Engineer: Which surface of the target does this minibinder cover? The target is a serine/threonine protein kinase sequence from leotiomyceta fungi.

Target: MIAKIARFEWEIPRIEQETKAYQLLQGSGLAPRFLAHIHEEGRIMGFLLEMIEGRSASIEDLGACEIALKKLHRMGSVHGDVNRYNFLITKDGVKLIDFERLQENAGLEAMSKEMRDLRSGLVDESGRGGGFIFHGDDD

Starting binder: QRLSGLRLIEIHFQELDDNGEIIRRYVADFYDDLEFVIIEDWEILEITIEFKDDNTAEFTIIFRRKKQ

The predicted pose of the binder on its target:
């Protein structure tokens, strides 16, 4: 499983937003399964997700990422931060992550803009394809 | 035969400072078939697993901030 714990007080609203997104997407197949909250003396400081093995998307994955993003839009939401690192290519399909900017009840223009931005989001990197390296292999 | 194949997982996270002192403690509990844990943007120093019985496992995870 993957744990995400706020490092700083100002990250707590991000944790809350992401928790809501994972709960919204439960059962959709679009995201890792939400497992639990992580607490510090009753205060929610993080969450636990199902660990999914995969790679970051690239331009070759555009079609699959479009299908996943359309499914999110059909549910009424936009991701809010489309970039290649937020699309995991897995044996079970494309999974979305990093929902700190997800917006529910999105309008059609927001959905259309996000879809138009997808191609550039999949190619926008400082390095070459592969996408997991900026500074060392500390993983 | 185990019920559902799931067990109660209790996780105690212990955050260390640069001196090796515990500065914060976190808890989570849930039902799952836990095999492996990664903490995003943190460094795991130690994982201890205690199987209380066939239905319960307790994890103690010692971790710290990743620093350059």
């Amino acid at each position: 499983m993957i744990a995400k714990i706020a490092r700083f007080e100002w990250e707590i609203p991000r944790i809350e937003q992401e928790t809501k997104a994972y709960q919204l997407l439960q059962g959709s197949g679009l995201a890792p399964r939400f497992l639990a909250h992580i607490h510090e003396e009753g205060r929610i400081m993080g969450f636990l997700l199902e660990m999914i093995e995969g790679r970051s998307a690239s331009i070759e994955d555009l079609g699959a990422c479009e299908i996943a993003l359309k499914k999110l839009h059909r549910m009424g939401s936009v991701h809010g931060d489309v970039n290649r690192y937020n699309f995991l290519i897995t044996k079970d399909g494309v999974k979305l992550i990093d929902f700190e900017r997800l917006q529910e009840n999105a309008g059609l223009e927001a959905m259309s803009k996000e879809m138009r931005d997808l191609r550039s989001g999949l190619v926008d990197e400082s390095g070459r394809g592969g996408g997991f390296i900026f500074h060392g292999d500390d993983d | 035969q185990r019920l559902s194949g799931l067990r109660l997982i209790e996780i105690h996270f212990q955050e260390l400072d640069d001196n090796g002192e515990i500065i914060r403690r976190y808890v989570a509990d849930f039902y799952d078939d836990l095999e492996f844990v990664i903490i995003e943007d943190w460094e795991i120093l130690e994982i201890t697993i205690e199987f209380k019985d066939d239905n319960t496992a307790e994890f103690t995870i010692i971790f710290r901030r990743k620093k350059q």

Analyst: It covers the target's strands from Met1 to Ile5 and Leu35 to Glu40, nearby Met45, Leu48 and Met51, and a loop carrying Arg7 and Phe8. The binder's second and third strands hydrogen-bond to the target's backbone, with hydrophobic side chains between them and salt bridges around the rim. Every structure here is a prediction, and every verdict on binding is computed from it, not measured. Each mutant is compared with the template, the best design so far.

Engineer: What does D29E/V37A/R65K do?

Analyst: It is expected to hurt badly, and no reliable pose emerges. In the template, binder Val37 rests on target Met1, Arg65 hydrogen-bonds to the backbone of target Arg7, and Asp29 only grazes the target. Smaller or shorter side chains at 37 and 65 may weaken those contacts, but the effects can't be separated.

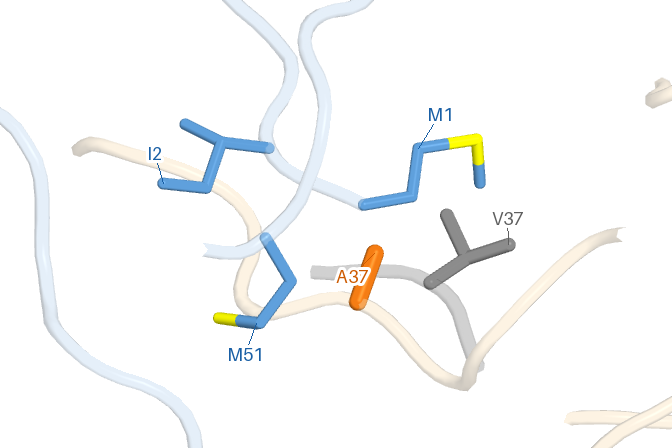
V37A near target Met1, Ile2 and Met51, with the old side chain gray, the new one orange and target residues blue. The close-ups each come from a single predicted structure, whose polar contacts are dashed; some don't hold up in repeat predictions, and the text doesn't count them.

Engineer: And R24M/V27K/D41E?

Analyst: This mutant underperforms in silico, with an uncertain placement. Methionine can't replace binder Arg24's salt bridge to target Glu40. However, Val27 pairs with the backbone of target His39 and Asp41 lies against target Arg7, so any of the changes could contribute.

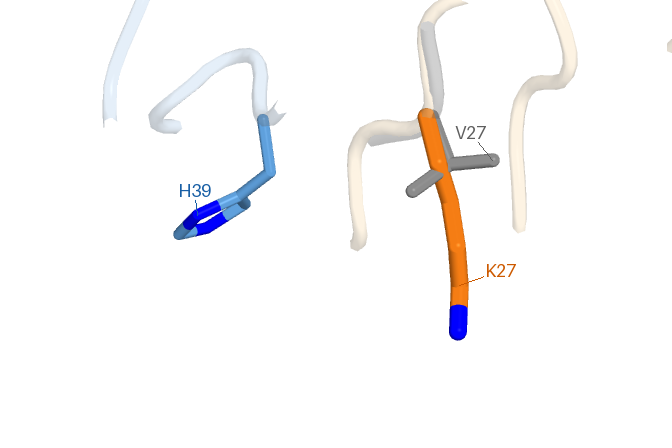
V27K beside target His39.

Engineer: How does D32E/L34F/R65E compare?

Analyst: It comes out about level in silico, so the template stays. Binder Glu32 keeps the salt bridge to target Arg33, and Phe34 covers target Met1 as leucine does. Glu65 gives up the hydrogen bond to target Arg7 and the contact with Phe8. Binder Asp41 gains a backbone hydrogen bond to that arginine, which may compensate.

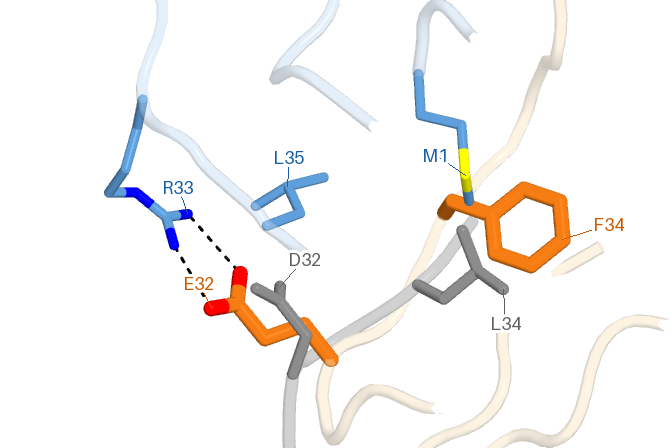
D32E and L34F with target Met1, Arg33 and Leu35.

Engineer: What about R24Y alone?

Analyst: It underperforms by a wide margin in silico, and the model can't settle on a pose. Binder Arg24 sits near the like charge of target Arg43, but also pairs with target Glu40. I infer that this pairing is worth more than relief from the repulsion, though tyrosine's bulk may also fit poorly.

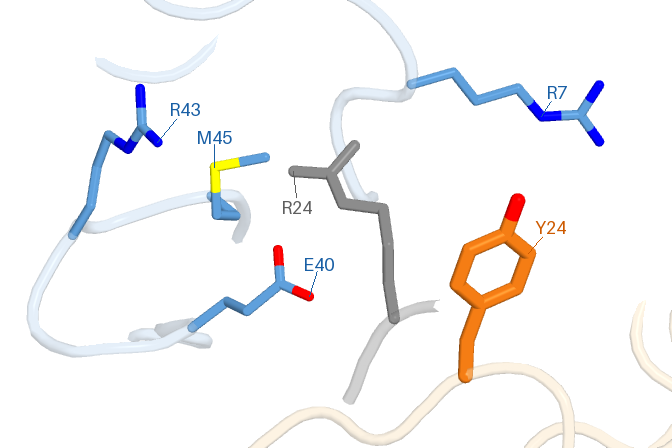
R24Y among target Arg7, Glu40, Arg43 and Met45.

Engineer: What happens with F13H/F36L/E40R?

Analyst: Those changes are expected to hurt severely, leaving no dependable pose. Binder Phe13 covers target Ala3, Ile5 and Ile38, a greasy patch ill suited to polar histidine. Binder Glu40 pairs with target Lys4, which arginine should repel. Phe36, touching target Met51, changes too, so no single cause stands out.

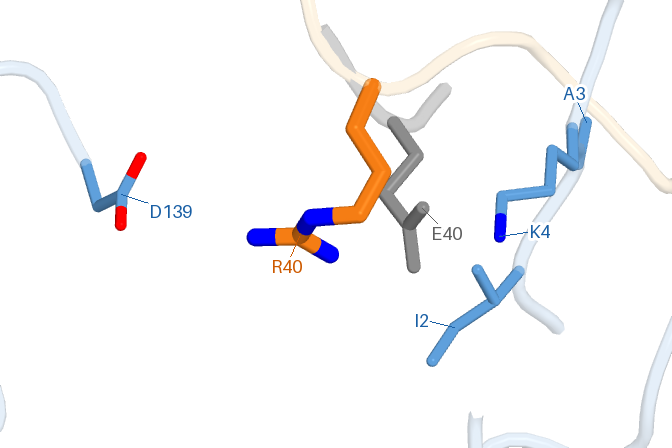
E40R overlaid on the template's pose, near target Ile2, Ala3 and Lys4.

Engineer: And R24N/D29V/R65I?

Analyst: In silico it falls far below the template, with no trustworthy placement. The binder loses two arginines, one pairing with target Glu40 and one bonding to the backbone of target Arg7. Asparagine is short and neutral, and isoleucine's side chain can't hydrogen-bond. The share due to each change, including D29V, is unknown.

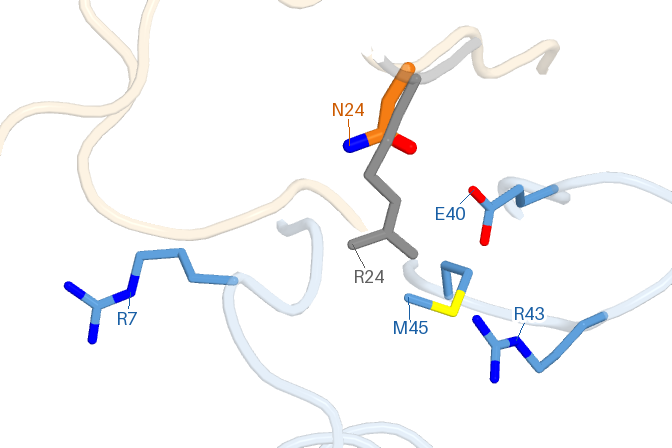
R24N overlaid on the template's pose, near target Glu40, Arg43 and Met45.

Engineer: How does D32E/E40T/D41W fare?

Analyst: It is expected to hurt, and its pose is unresolved. Threonine can't keep the salt bridge to target Lys4, and tryptophan puts bulk where an acid meets target Arg7. D32E has already preserved its bridge to target Arg33 in another mutant, so I suspect the other changes more.

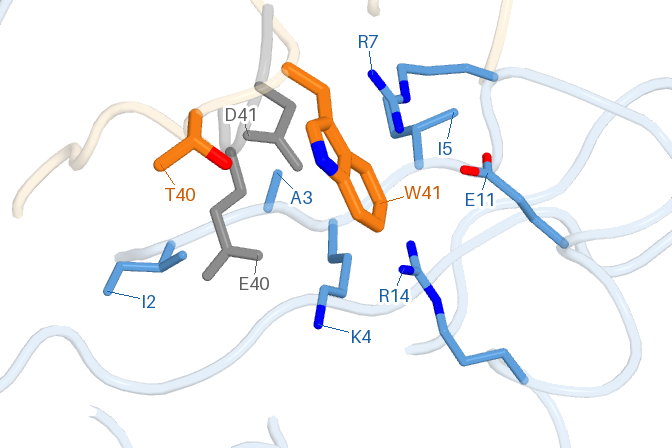
E40T and D41W overlaid on the template's pose, near target Lys4, Ile5 and Arg7.

Engineer: What does F36D do?

Analyst: It strongly outperforms in silico and becomes the template. Binder residue 36 keeps its backbone hydrogen bond to target Met1, while the ring's contact with target Met51 goes. That doesn't explain a gain. Perhaps a small polar residue suits this loop better than an aromatic one.

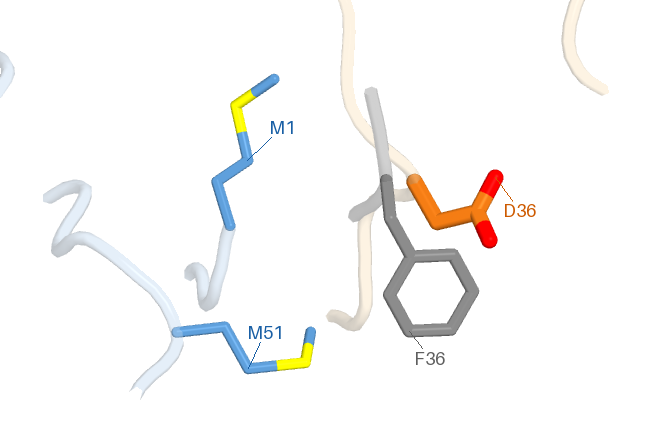
F36D beside target Met1 and Met51.

Engineer: And T48I?

Analyst: It is expected to hurt a great deal. Neither side chain at this position in the binder's fourth strand makes lasting contact with the target, yet binder Phe30 loses its contacts with target Ala36 and Leu48. The effect seems indirect, possibly a shift within the binder's sheet.

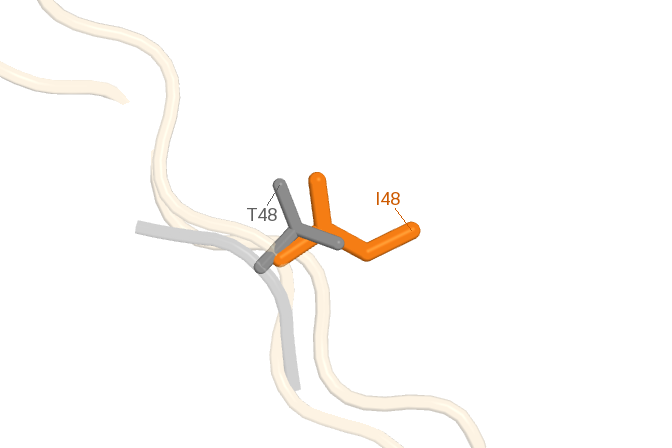
T48I, with no target residue close enough to be drawn.

Engineer: What about F30M?

Analyst: That one is expected to help, and it is carried forward. Binder Phe30 reaches target Met1, Leu35, Ala36 and Leu48, whereas methionine touches only the first two. A flexible hydrophobic chain may settle more comfortably here than a rigid ring, though the contacts alone don't show why.

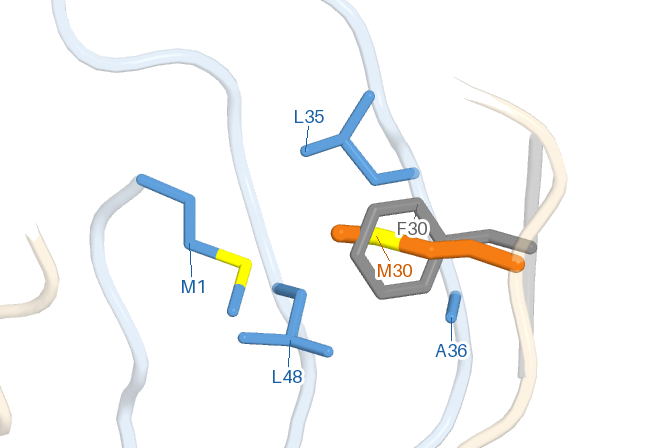
F30M with target Met1, Leu35, Ala36 and Leu48.

Engineer: How does Y26H do?

Analyst: It underperforms sharply in silico, and no convincing pose remains. Binder Tyr26, on the second strand, spreads across target Ile5, Ile38, Glu40 and Met45. Histidine is smaller and more polar, so it probably covers this largely hydrophobic patch poorly.

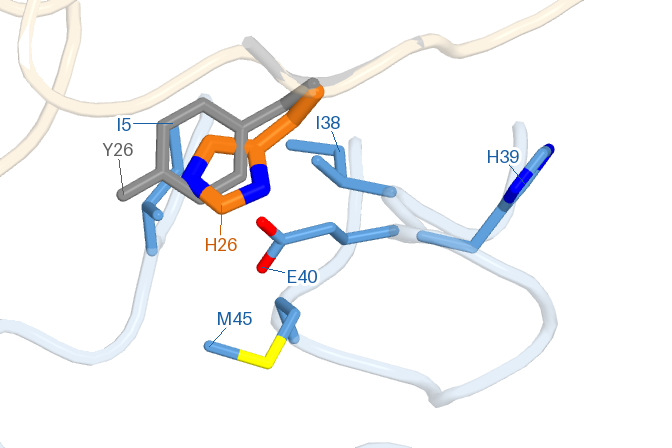
Y26H among target Ile5, Ile38, His39, Glu40 and Met45.

Engineer: And I38E?

Analyst: It is expected to make little difference and isn't kept. Like isoleucine, glutamate in the binder's third strand makes backbone hydrogen bonds to target Met1 and Ala3 and leans on Met51. The position seems to work mainly through its backbone.

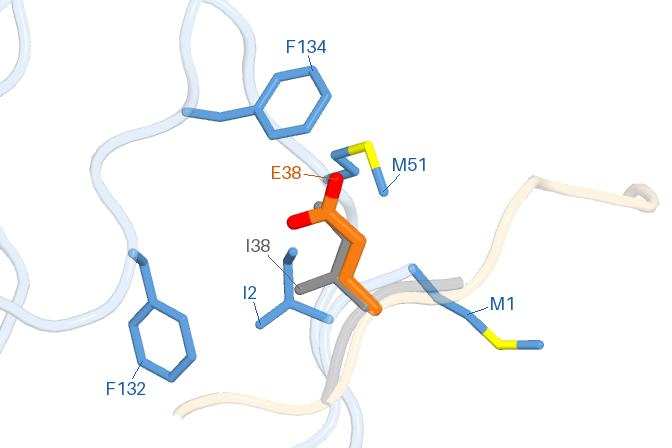
I38E near target Met1, Ile2 and Met51.

Engineer: What comes of D41R?

Analyst: The mutant underperforms in silico. Binder Arg41 still lies against target Arg7 and adds a salt bridge to target Glu11, but it brings two positive charges together. That repulsion plausibly outweighs the new bridge.

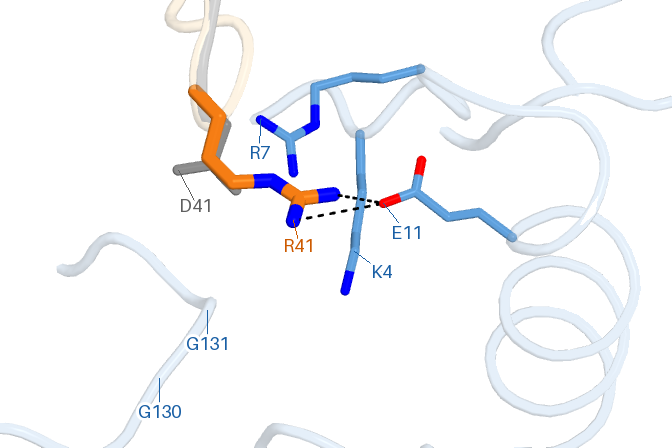
D41R with target Lys4, Arg7 and Glu11.

Engineer: And R65P?

Analyst: Proline there is expected to hurt heavily. It still touches target Arg7 but loses the hydrogen bond to its backbone and the contact with target Phe8, while binder Arg24 picks up a bond to that backbone. The Glu65 mutant tolerates similar losses, so proline's constraint on the binder's loop may matter too.

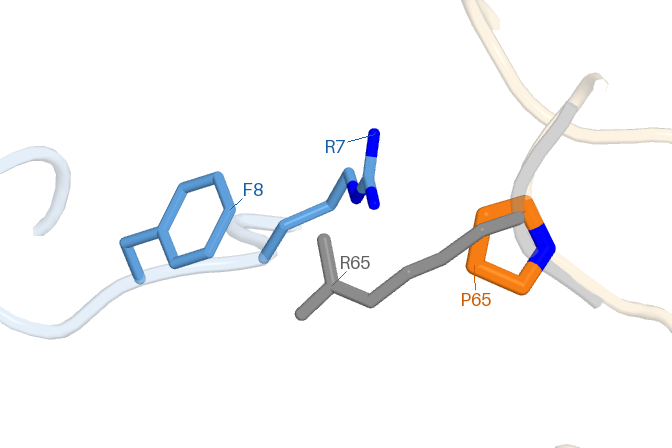
R65P beside target Arg7 and Phe8.

Engineer: What about D29W/I38R/F63V?

Analyst: It underperforms greatly in silico. Binder Trp29 gains contact with target His39, and Arg38 keeps the strand pairing. But Val63 no longer reaches target Ile5, binder Ile39 also loses Ile5, and Phe13 loses target Ala3. A loosened hydrophobic center is a likely cause, though F63V isn't isolated.

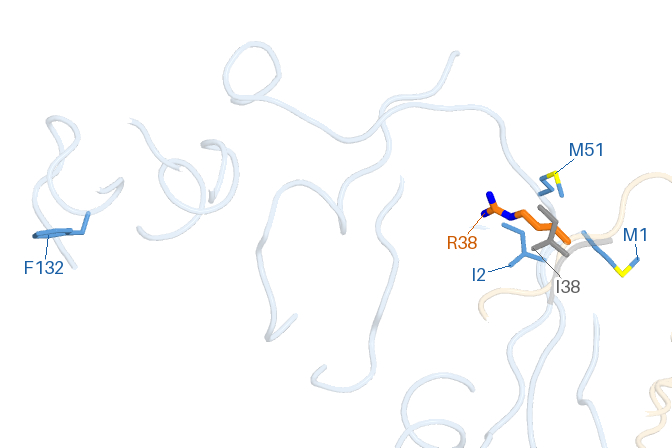
I38R near target Met1, Ile2 and Met51.

Engineer: How does R24K/R25K/D36F fare?

Analyst: It is expected to hurt markedly, with no credible pose. D36F undoes the earlier favorable change beside target Met1, which may be explanation enough. Binder Lys24 keeps its charge but may reach target Glu40 less well, and Arg25 only skims the target to begin with.

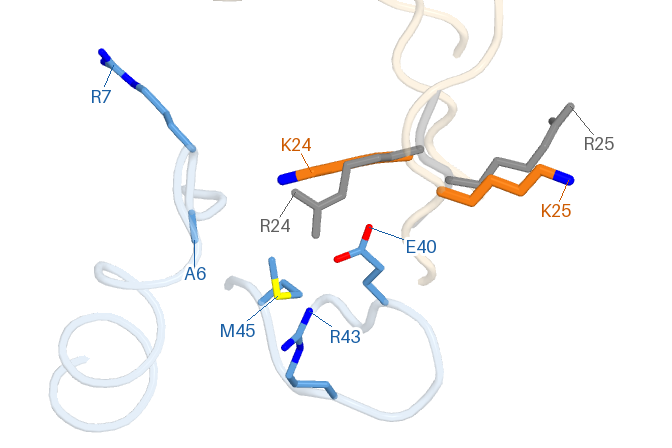
R24K and R25K near target Arg7, Glu40 and Arg43.

Engineer: And L34A?

Analyst: In silico, it underperforms by a long way. Binder Leu34 reaches from its loop onto target Met1, and alanine makes no lasting contact. Since phenylalanine keeps that contact, the position appears to need hydrophobic bulk.

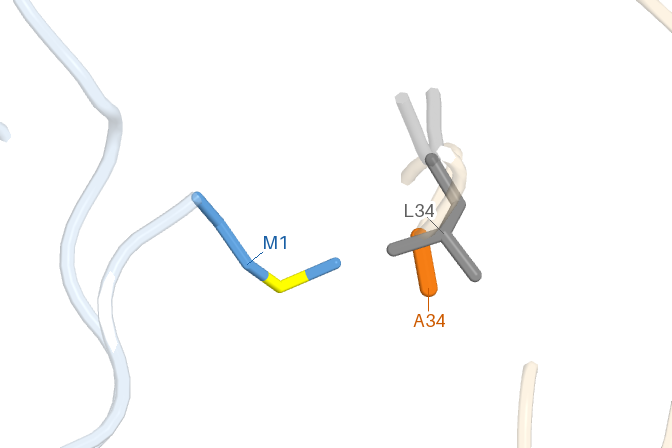
L34A beside target Met1.

Engineer: What does L34F/I38E/F59V do?

Analyst: It outperforms in silico and takes over as the template. Binder Phe34 stays on target Met1, Glu38 keeps the strand pairing, and residue 59 has no steady target contact before or after. Binder Ile11 loses its contact with target Met1. None of that explains the gain. I38E is neutral alone, but neither other change is isolated, so credit goes to the combination.

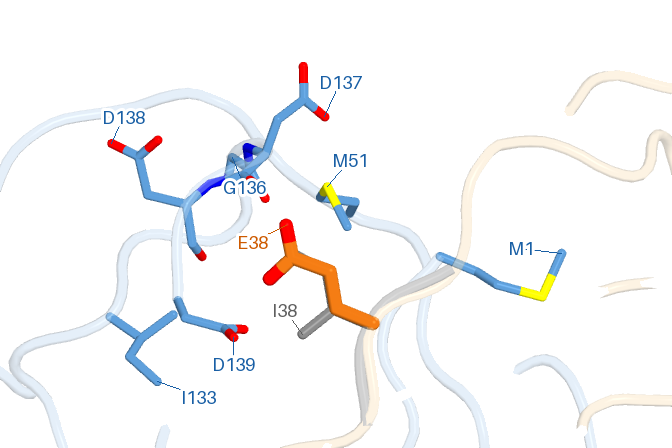
I38E near target Met1, Met51 and Ile133.

Engineer: What about R65I alone?

Analyst: It is expected to hurt substantially. Binder Ile65 hardly reaches target Arg7 and loses the hydrogen bond to its backbone, and binder Trp42 loses its bond to the backbone of target Ile5. Given the level result of the Glu65 mutant, a branched hydrophobic residue may be unsettling this end of the interface beyond removing arginine's bond.

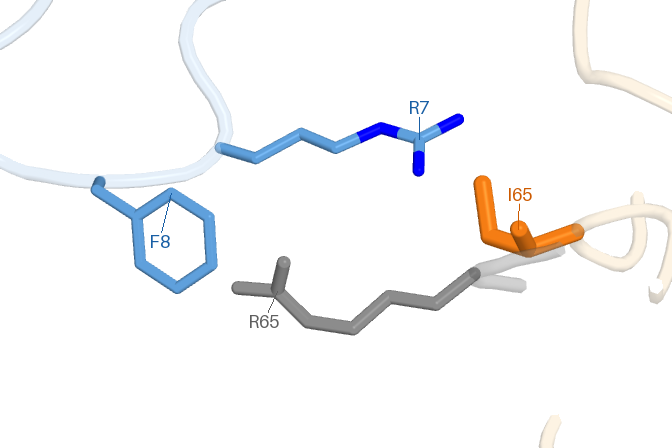
R65I beside target Arg7 and Phe8.

Engineer: Which design is best overall?

Analyst: The one carrying F30M/L34F/F36D/I38E/F59V. It far outperforms the start in silico, and its interface is confidently predicted.

Final binder: QRLSGLRLIEIHFQELDDNGEIIRRYVADMYDDFEDVEIEDWEILEITIEFKDDNTAEVTIIFRRKKQ

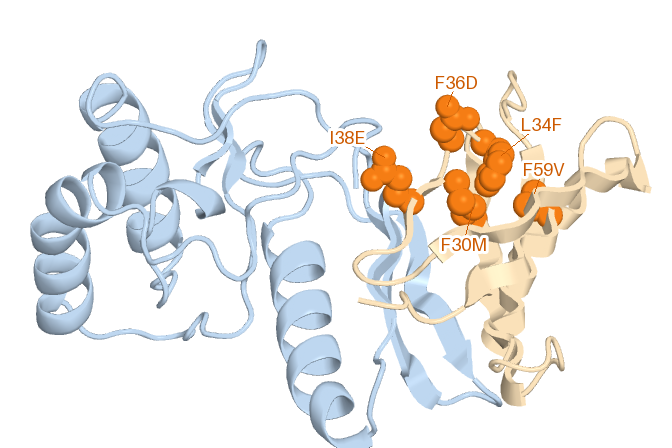
The final complex, with the target pale blue, the binder pale orange and side chains that differ from the start as orange spheres.

Engineer: So what does this target want from a binder?

Analyst: The predictions favor backbone pairing on both sides of a hydrophobic center. Binder residue 27 pairs with target His39, and residues 36, 38 and 40 with target Met1 and Ala3. Aspartate is favored over phenylalanine at 36, while 38 accepts isoleucine or glutamate.

In the center, they favor binder Tyr26, along with Phe13, Ile39 and Phe63, over the patch around target Ile5, although only Tyr26 is changed in isolation. Around target Met1, they favor methionine at binder position 30 and leucine or phenylalanine at 34.

At the rim, the best model pairs binder Arg24 with target Glu40, binder Glu40 with target Lys4, and an acid at 32 with target Arg33. Binder Asp41, Trp42 and Arg65 surround target Arg7.

The predictions argue against shrinking binder residues 26 or 34, replacing Arg24, putting arginine at 41, or putting proline or isoleucine at 65. They also favor keeping binder Thr48 over isoleucine, even though it lies off the interface.